# Mutational analysis of a minibinder against RidA

The target is the bacterial enamine deaminase RidA.

Target sequence: MHFKRVFSDSPWEEKVAYCRAIKVGKHIYVSGTTSLKDGKVYAPDDGYEQAKRCFEIIRESLQEFGTDVHCIVRTRMFVTDIKRWEEYSRAHHAVFKDNPPVTTMVEVQSLIDPQMLIEIEVEALVE

Starting binder sequence: RTIEAKIVRIGVGDKKPLQYDLDYEEDFEELLAILEEAMRKKLPRVRLHLVYKEGGEVKVEGIKFKSAEDYDKYRIEIDRKNRAVRVRKNN

All structures and outcomes here are computed predictions, with no laboratory measurement behind them.

## 1. Position 15

The first mutant has asparagine in place of the binder's Lys15, a loop residue resting against target Glu64. When it is modelled, the complex is about as stable as before. Asn15 makes the same contact, so the lysine's charge appears to contribute little. The starting design remains the current lead.

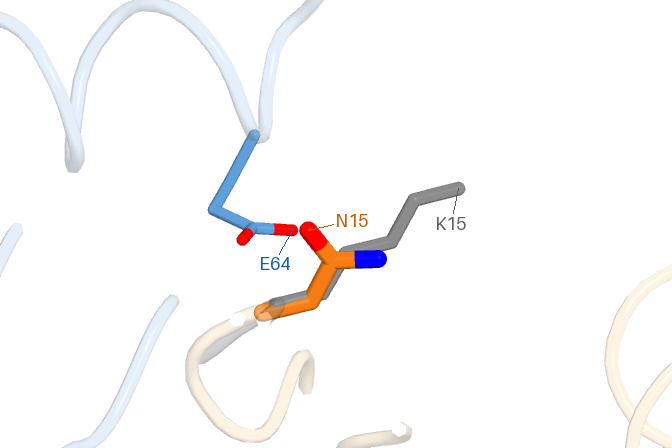
Asparagine in place of Lys15 beside Glu64, with the old side chain gray, the new one orange and target residues blue. Each close-up shows one of several predicted models, with close polar atoms joined by dashes; the text follows the consensus of the predictions, so the two can differ.

## 2. Positions 9 and 16

Tyrosine replaces binder Arg9, which packs against target Phe7, and arginine replaces Lys16. That lysine touches the target's Val6, Arg20 and Glu64, forms a salt bridge with Glu60 and has a backbone hydrogen bond to Glu64. This mutant is predicted to bind worse. It has no reliable docked arrangement, and neither mutation can be singled out.

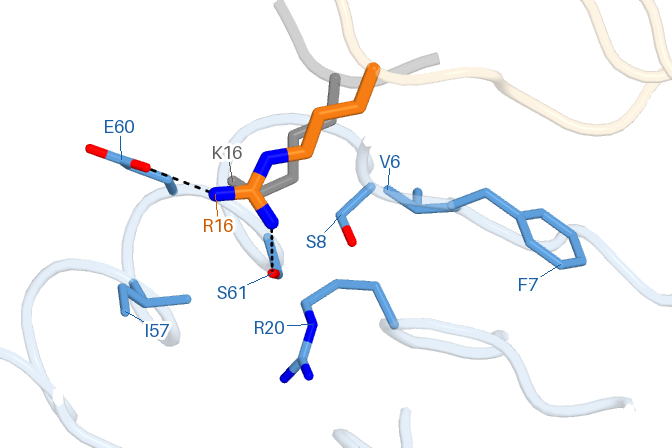
Arginine in place of Lys16, near target Val6, Arg20 and Glu60.

## 3. Position 15

Histidine is tried in place of binder Lys15, next to target Glu64. The predicted effect on binding is favorable. His15 keeps the packing and adds a hydrogen bond to Glu64, which neither lysine nor asparagine makes and which plausibly explains the gain. This mutant becomes the current lead.

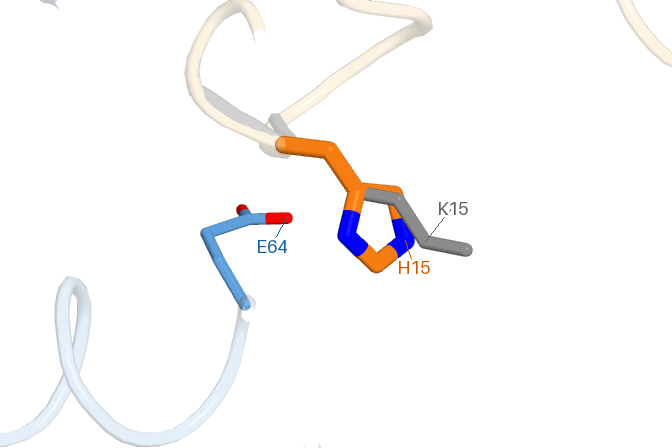
Histidine in place of Lys15, beside target Glu64.

## 4. Position 24

Phenylalanine replaces Tyr24, a binder loop residue lying against target His2. With this mutation, affinity will probably stay put. The ring still meets His2, suggesting that the hydroxyl is dispensable. The current lead keeps its tyrosine.

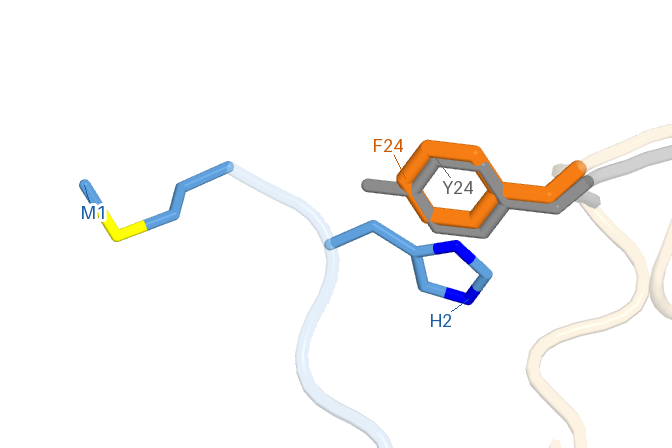
Phenylalanine in place of Tyr24, with target Met1 and His2.

## 5. Position 18

Glutamine stands in place of Leu18, which packs against target Lys4 and Val6 from the binder's third strand. Predicted affinity is on a par with the current lead. Gln18 retains only the Val6 contact, so this position seems to tolerate a neutral polar side chain. Leucine stays.

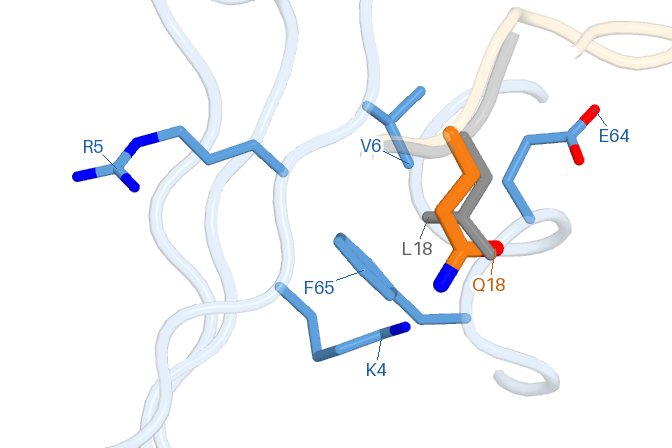
Glutamine in place of Leu18, near target Lys4, Arg5 and Val6.

## 6. Positions 16 and 24

Methionine replaces binder Lys16, the salt-bridge partner of target Glu60, and histidine replaces Tyr24, beside target His2. The binder is now expected to engage the target more readily.

Met16 gives up the salt bridge but keeps the packing on Val6, Arg20 and Glu64 and the backbone hydrogen bond. His24 still touches His2. A long nonpolar chain may suit Val6 and the aliphatic parts of its charged neighbors, although the two mutations cannot be separated. Both enter the current lead.

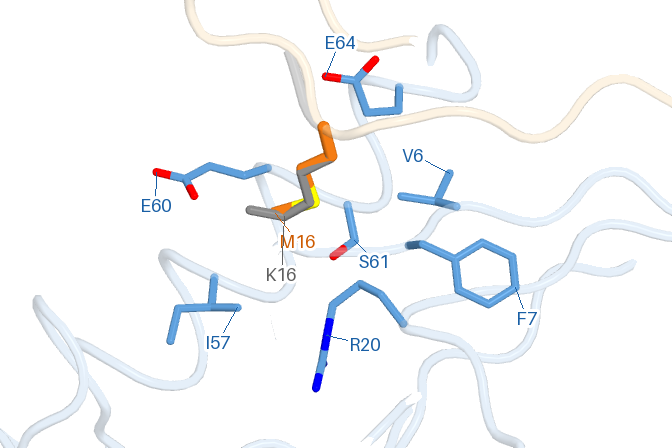
Methionine in place of Lys16, among target Val6, Arg20, Glu60 and Glu64.

## 7. Positions 16, 24 and 30

This mutant has alanine in place of binder Met16, aspartate in place of His24 and alanine in place of Glu30. Met16 touches target Val6, Arg20 and Glu64, His24 touches His2, and Glu30, in the first helix, has no persistent target contact. The modelled complex is greatly destabilized, with no dependable pose. Reduced packing at 16 and the new charge at 24 are both possible causes.

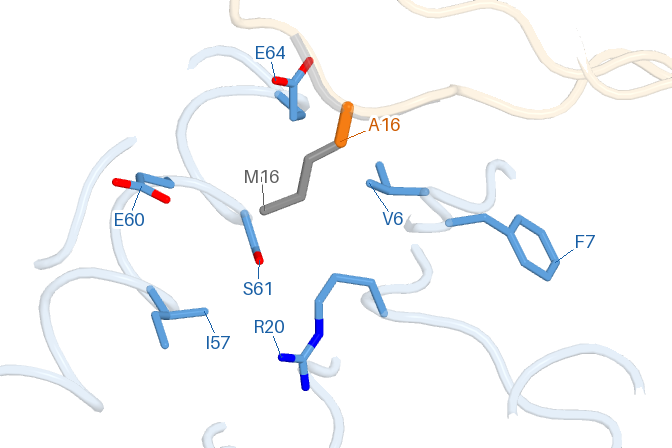
Alanine in place of Met16, near target Val6, Arg20 and Glu64.

## 8. Position 16

Serine alone replaces binder Met16, which reaches target Val6, Arg20 and Glu64. The prediction is weaker binding. Ser16 keeps its packing and backbone hydrogen bond with Glu64 but falls short of the other two residues. A new backbone hydrogen bond from binder Val60 to target Glu14 apparently cannot compensate.

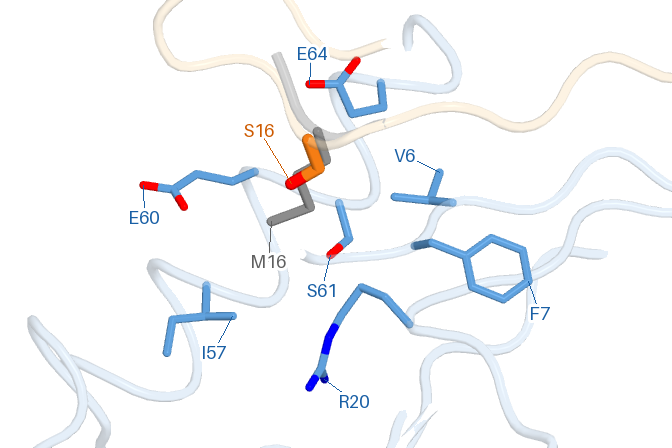
Serine in place of Met16, near target Val6, Arg20 and Glu64.

## 9. Positions 9, 16 and 18

Alanine replaces binder Arg9, asparagine replaces Met16 and glutamate replaces Leu18. Between them, the old residues cover target Lys4, Val6, Phe7, Arg20 and Glu64. The computed effect on binding is strongly unfavorable, and no trustworthy pose emerges. Altering three packing residues together may remove too much nonpolar contact, but their individual shares are unknown.

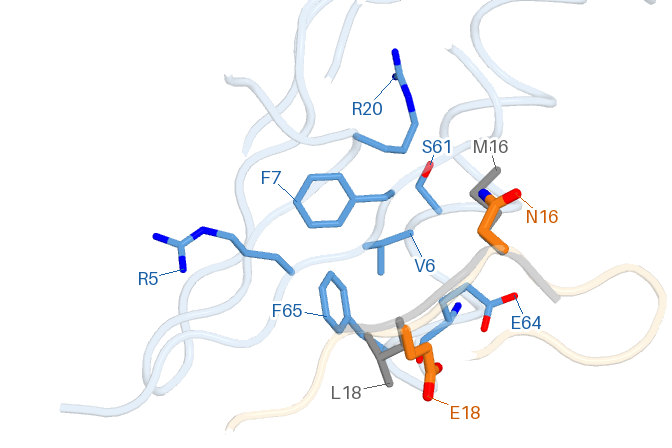
Asparagine in place of Met16 and glutamate in place of Leu18, laid onto the earlier design's pose near target Val6, Arg20 and Phe65.

## 10. Position 24

Aspartate alone takes the place of binder His24, against target His2. With this mutation, affinity will probably decrease. Asp24 still touches His2, but binder Gln19 loses a backbone hydrogen bond to target Lys4. Since tyrosine, phenylalanine and histidine are all accommodated, a ring may support this end of the interface better than a short carboxylate.

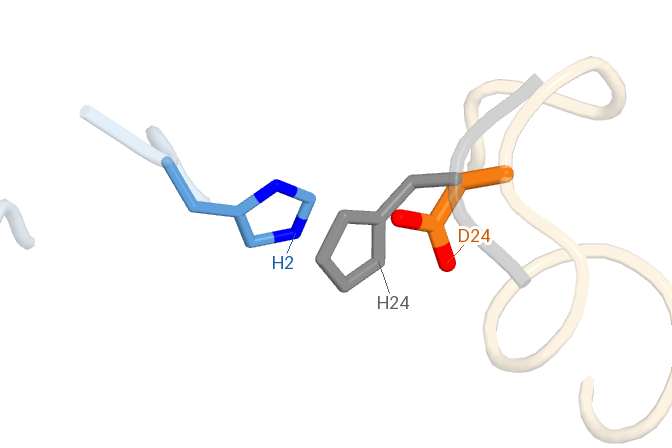
Aspartate in place of His24, beside target His2.

## 11. Position 9

Proline replaces Arg9, which leans on target Phe7 from the binder's second strand. The result is a large loss of predicted affinity, without a credible pose. Proline lacks an amide hydrogen and restricts the backbone, so it may distort the strand as well as remove the Phe7 contact.

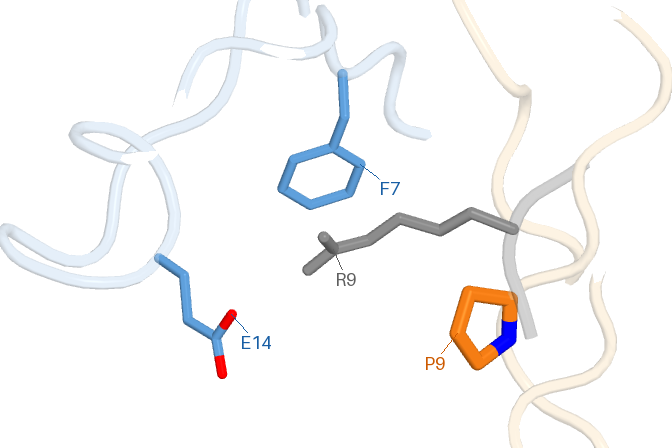
Proline in place of Arg9, with target Phe7 and Glu14.

## 12. Position 16

Alanine in place of binder Met16, the residue spanning target Val6, Arg20 and Glu64, is now tested alone. The binder is expected to engage the target less readily. Like serine, alanine keeps only the Glu64 contacts, which points to side-chain reach as the missing property. The loss is smaller than in mutant 7, suggesting that the other mutations there added to it.

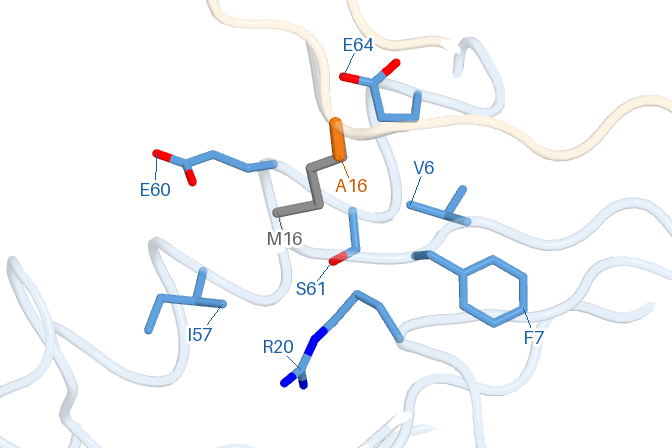
Alanine in place of Met16, with target Val6, Arg20, Ser61 and Glu64.

## 13. Position 17

Tyrosine replaces Pro17, which sits in the binder's third strand and forms a backbone-to-backbone hydrogen bond with target Phe7. In the model, the complex is stabilized.

Tyr17 preserves that bond, packs against target Phe7, Ser8 and Asp9, and hydrogen-bonds to Asp9. Binder Leu18 also reaches target Phe65. These additions seem to outweigh the loss of His15's contacts with Glu64 and of Met16's backbone bond to it. The mutant becomes the current lead.

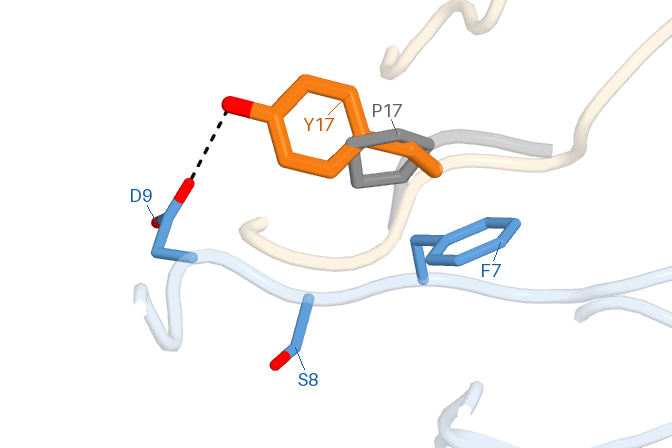
Tyrosine in place of Pro17, alongside target Phe7, Ser8 and Asp9.

## 14. Positions 15, 49 and 64

Arginine is introduced in place of the binder's His15, His49 and Lys64. His15 now only grazes target Phe7, Ser8 and Asp9, while the other two, in the fourth and fifth strands, have no lasting target contact. This mutant is predicted to bind better.

Arg15 packs on target Glu64 and forms a salt bridge with it. Arg49 and Arg64 both pair with target Asp9, and Arg49 also hydrogen-bonds to the Ser8 backbone. Binder Met16 regains its backbone bond and reaches target Ser61, while Leu18 leaves Phe65. Long cationic side chains probably suit these acidic sites, though no single arginine can be credited. All three join the current lead.

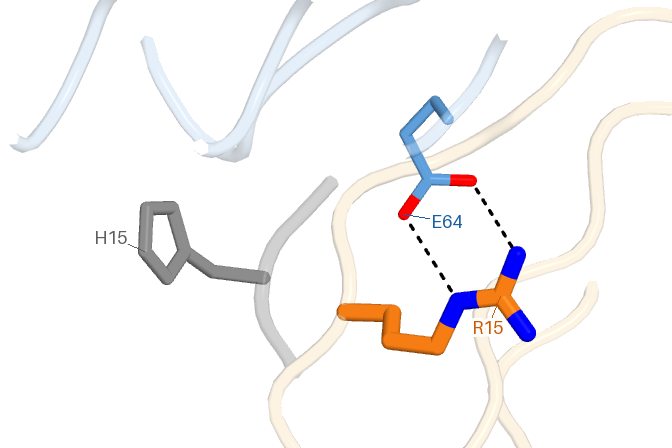
Arginine in place of His15 beside target Glu64, with the old binder laid onto the new pose.

## 15. Positions 15 and 16

Tyrosine replaces binder Arg15, the salt-bridge partner of target Glu64, and tryptophan replaces Met16, which touches Val6, Arg20, Ser61 and Glu64. The predicted effect on binding is unfavorable.

Tyr15 moves to target Ser8 and Asp9, bonding to the latter backbone to backbone. Trp16 adds packing on Ser8, Ile57 and Glu60 and a hydrogen bond to Glu60, and binder Leu18 returns to target Phe65. However, both the salt bridge and the backbone bond to Glu64 disappear, and these may matter more than the extra surface.

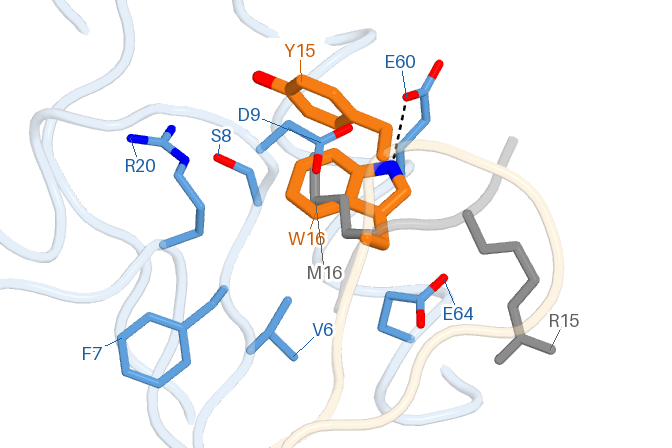
Tyrosine in place of Arg15 and tryptophan in place of Met16, near target Ser8, Asp9, Glu60 and Glu64.

## 16. Positions 17 and 60

Phenylalanine replaces binder Tyr17, which packs on target Phe7 and Ser8 and hydrogen-bonds to Asp9. Lysine replaces binder Val60, which rests on target Glu14. With these mutations, affinity will probably fall.

Lys60 gains a salt bridge to Glu14, whereas Phe17 keeps its backbone bond and packs on Phe7 and Asp9 but loses the hydrogen bond to Asp9. Binder Gln19 loses its bond to target Lys4 and its packing on Arg5, and Arg49 releases the Ser8 backbone. The missing hydroxyl is a plausible cause, but it is not isolated.

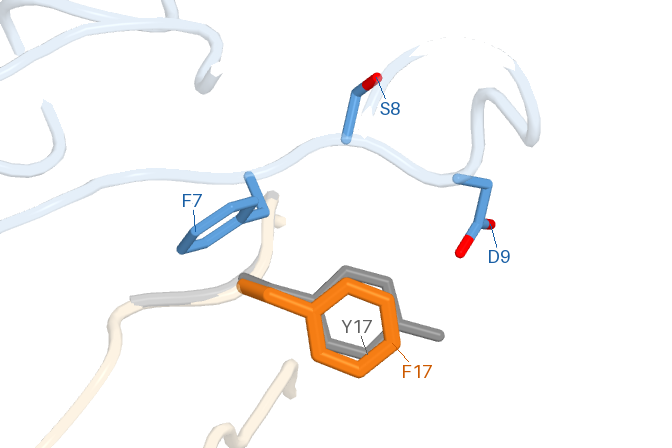
Phenylalanine in place of Tyr17, alongside target Phe7, Ser8 and Asp9.

## What the target favors

The best design is mutant 14, carrying Arg15, Met16, Tyr17, His24, Arg49 and Arg64. Its modelled interface is confident, and its predicted binding is far better than that of the starting design.

Final binder sequence: RTIEAKIVRIGVGDRMYLQYDLDHEEDFEELLAILEEAMRKKLPRVRLRLVYKEGGEVKVEGIRFKSAEDYDKYRIEIDRKNRAVRVRKNN

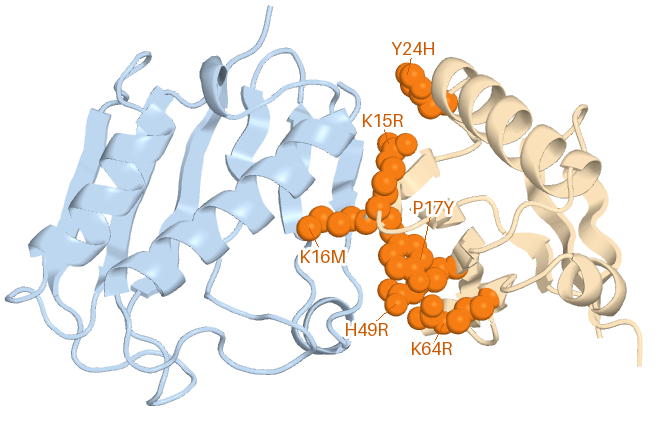
The whole final complex, with the target pale blue, the binder pale orange and side chains that differ from the start as orange spheres.

The predictions favor a binder strand that pairs, through positions 17 and 19, with the backbone of target Phe7 and Arg5. Tyrosine suits 17, where it can both pack and bond to target Asp9. Position 16 favors a long, flexible chain such as methionine, reaching target Val6 and Arg20. Arginines at 15, 49 and 64, tested together, complement target Glu64 and Asp9. A ring at 24 suits target His2, while the unchanged binder residues Arg9 and Asp27 engage target Phe7 and Lys4, respectively.

The models argue against small residues at 16, aspartate at 24 and proline at 9. They also disfavor paired mutations that gain new contacts while giving up the polar bonds to target Glu64 or Asp9, as in mutants 15 and 16.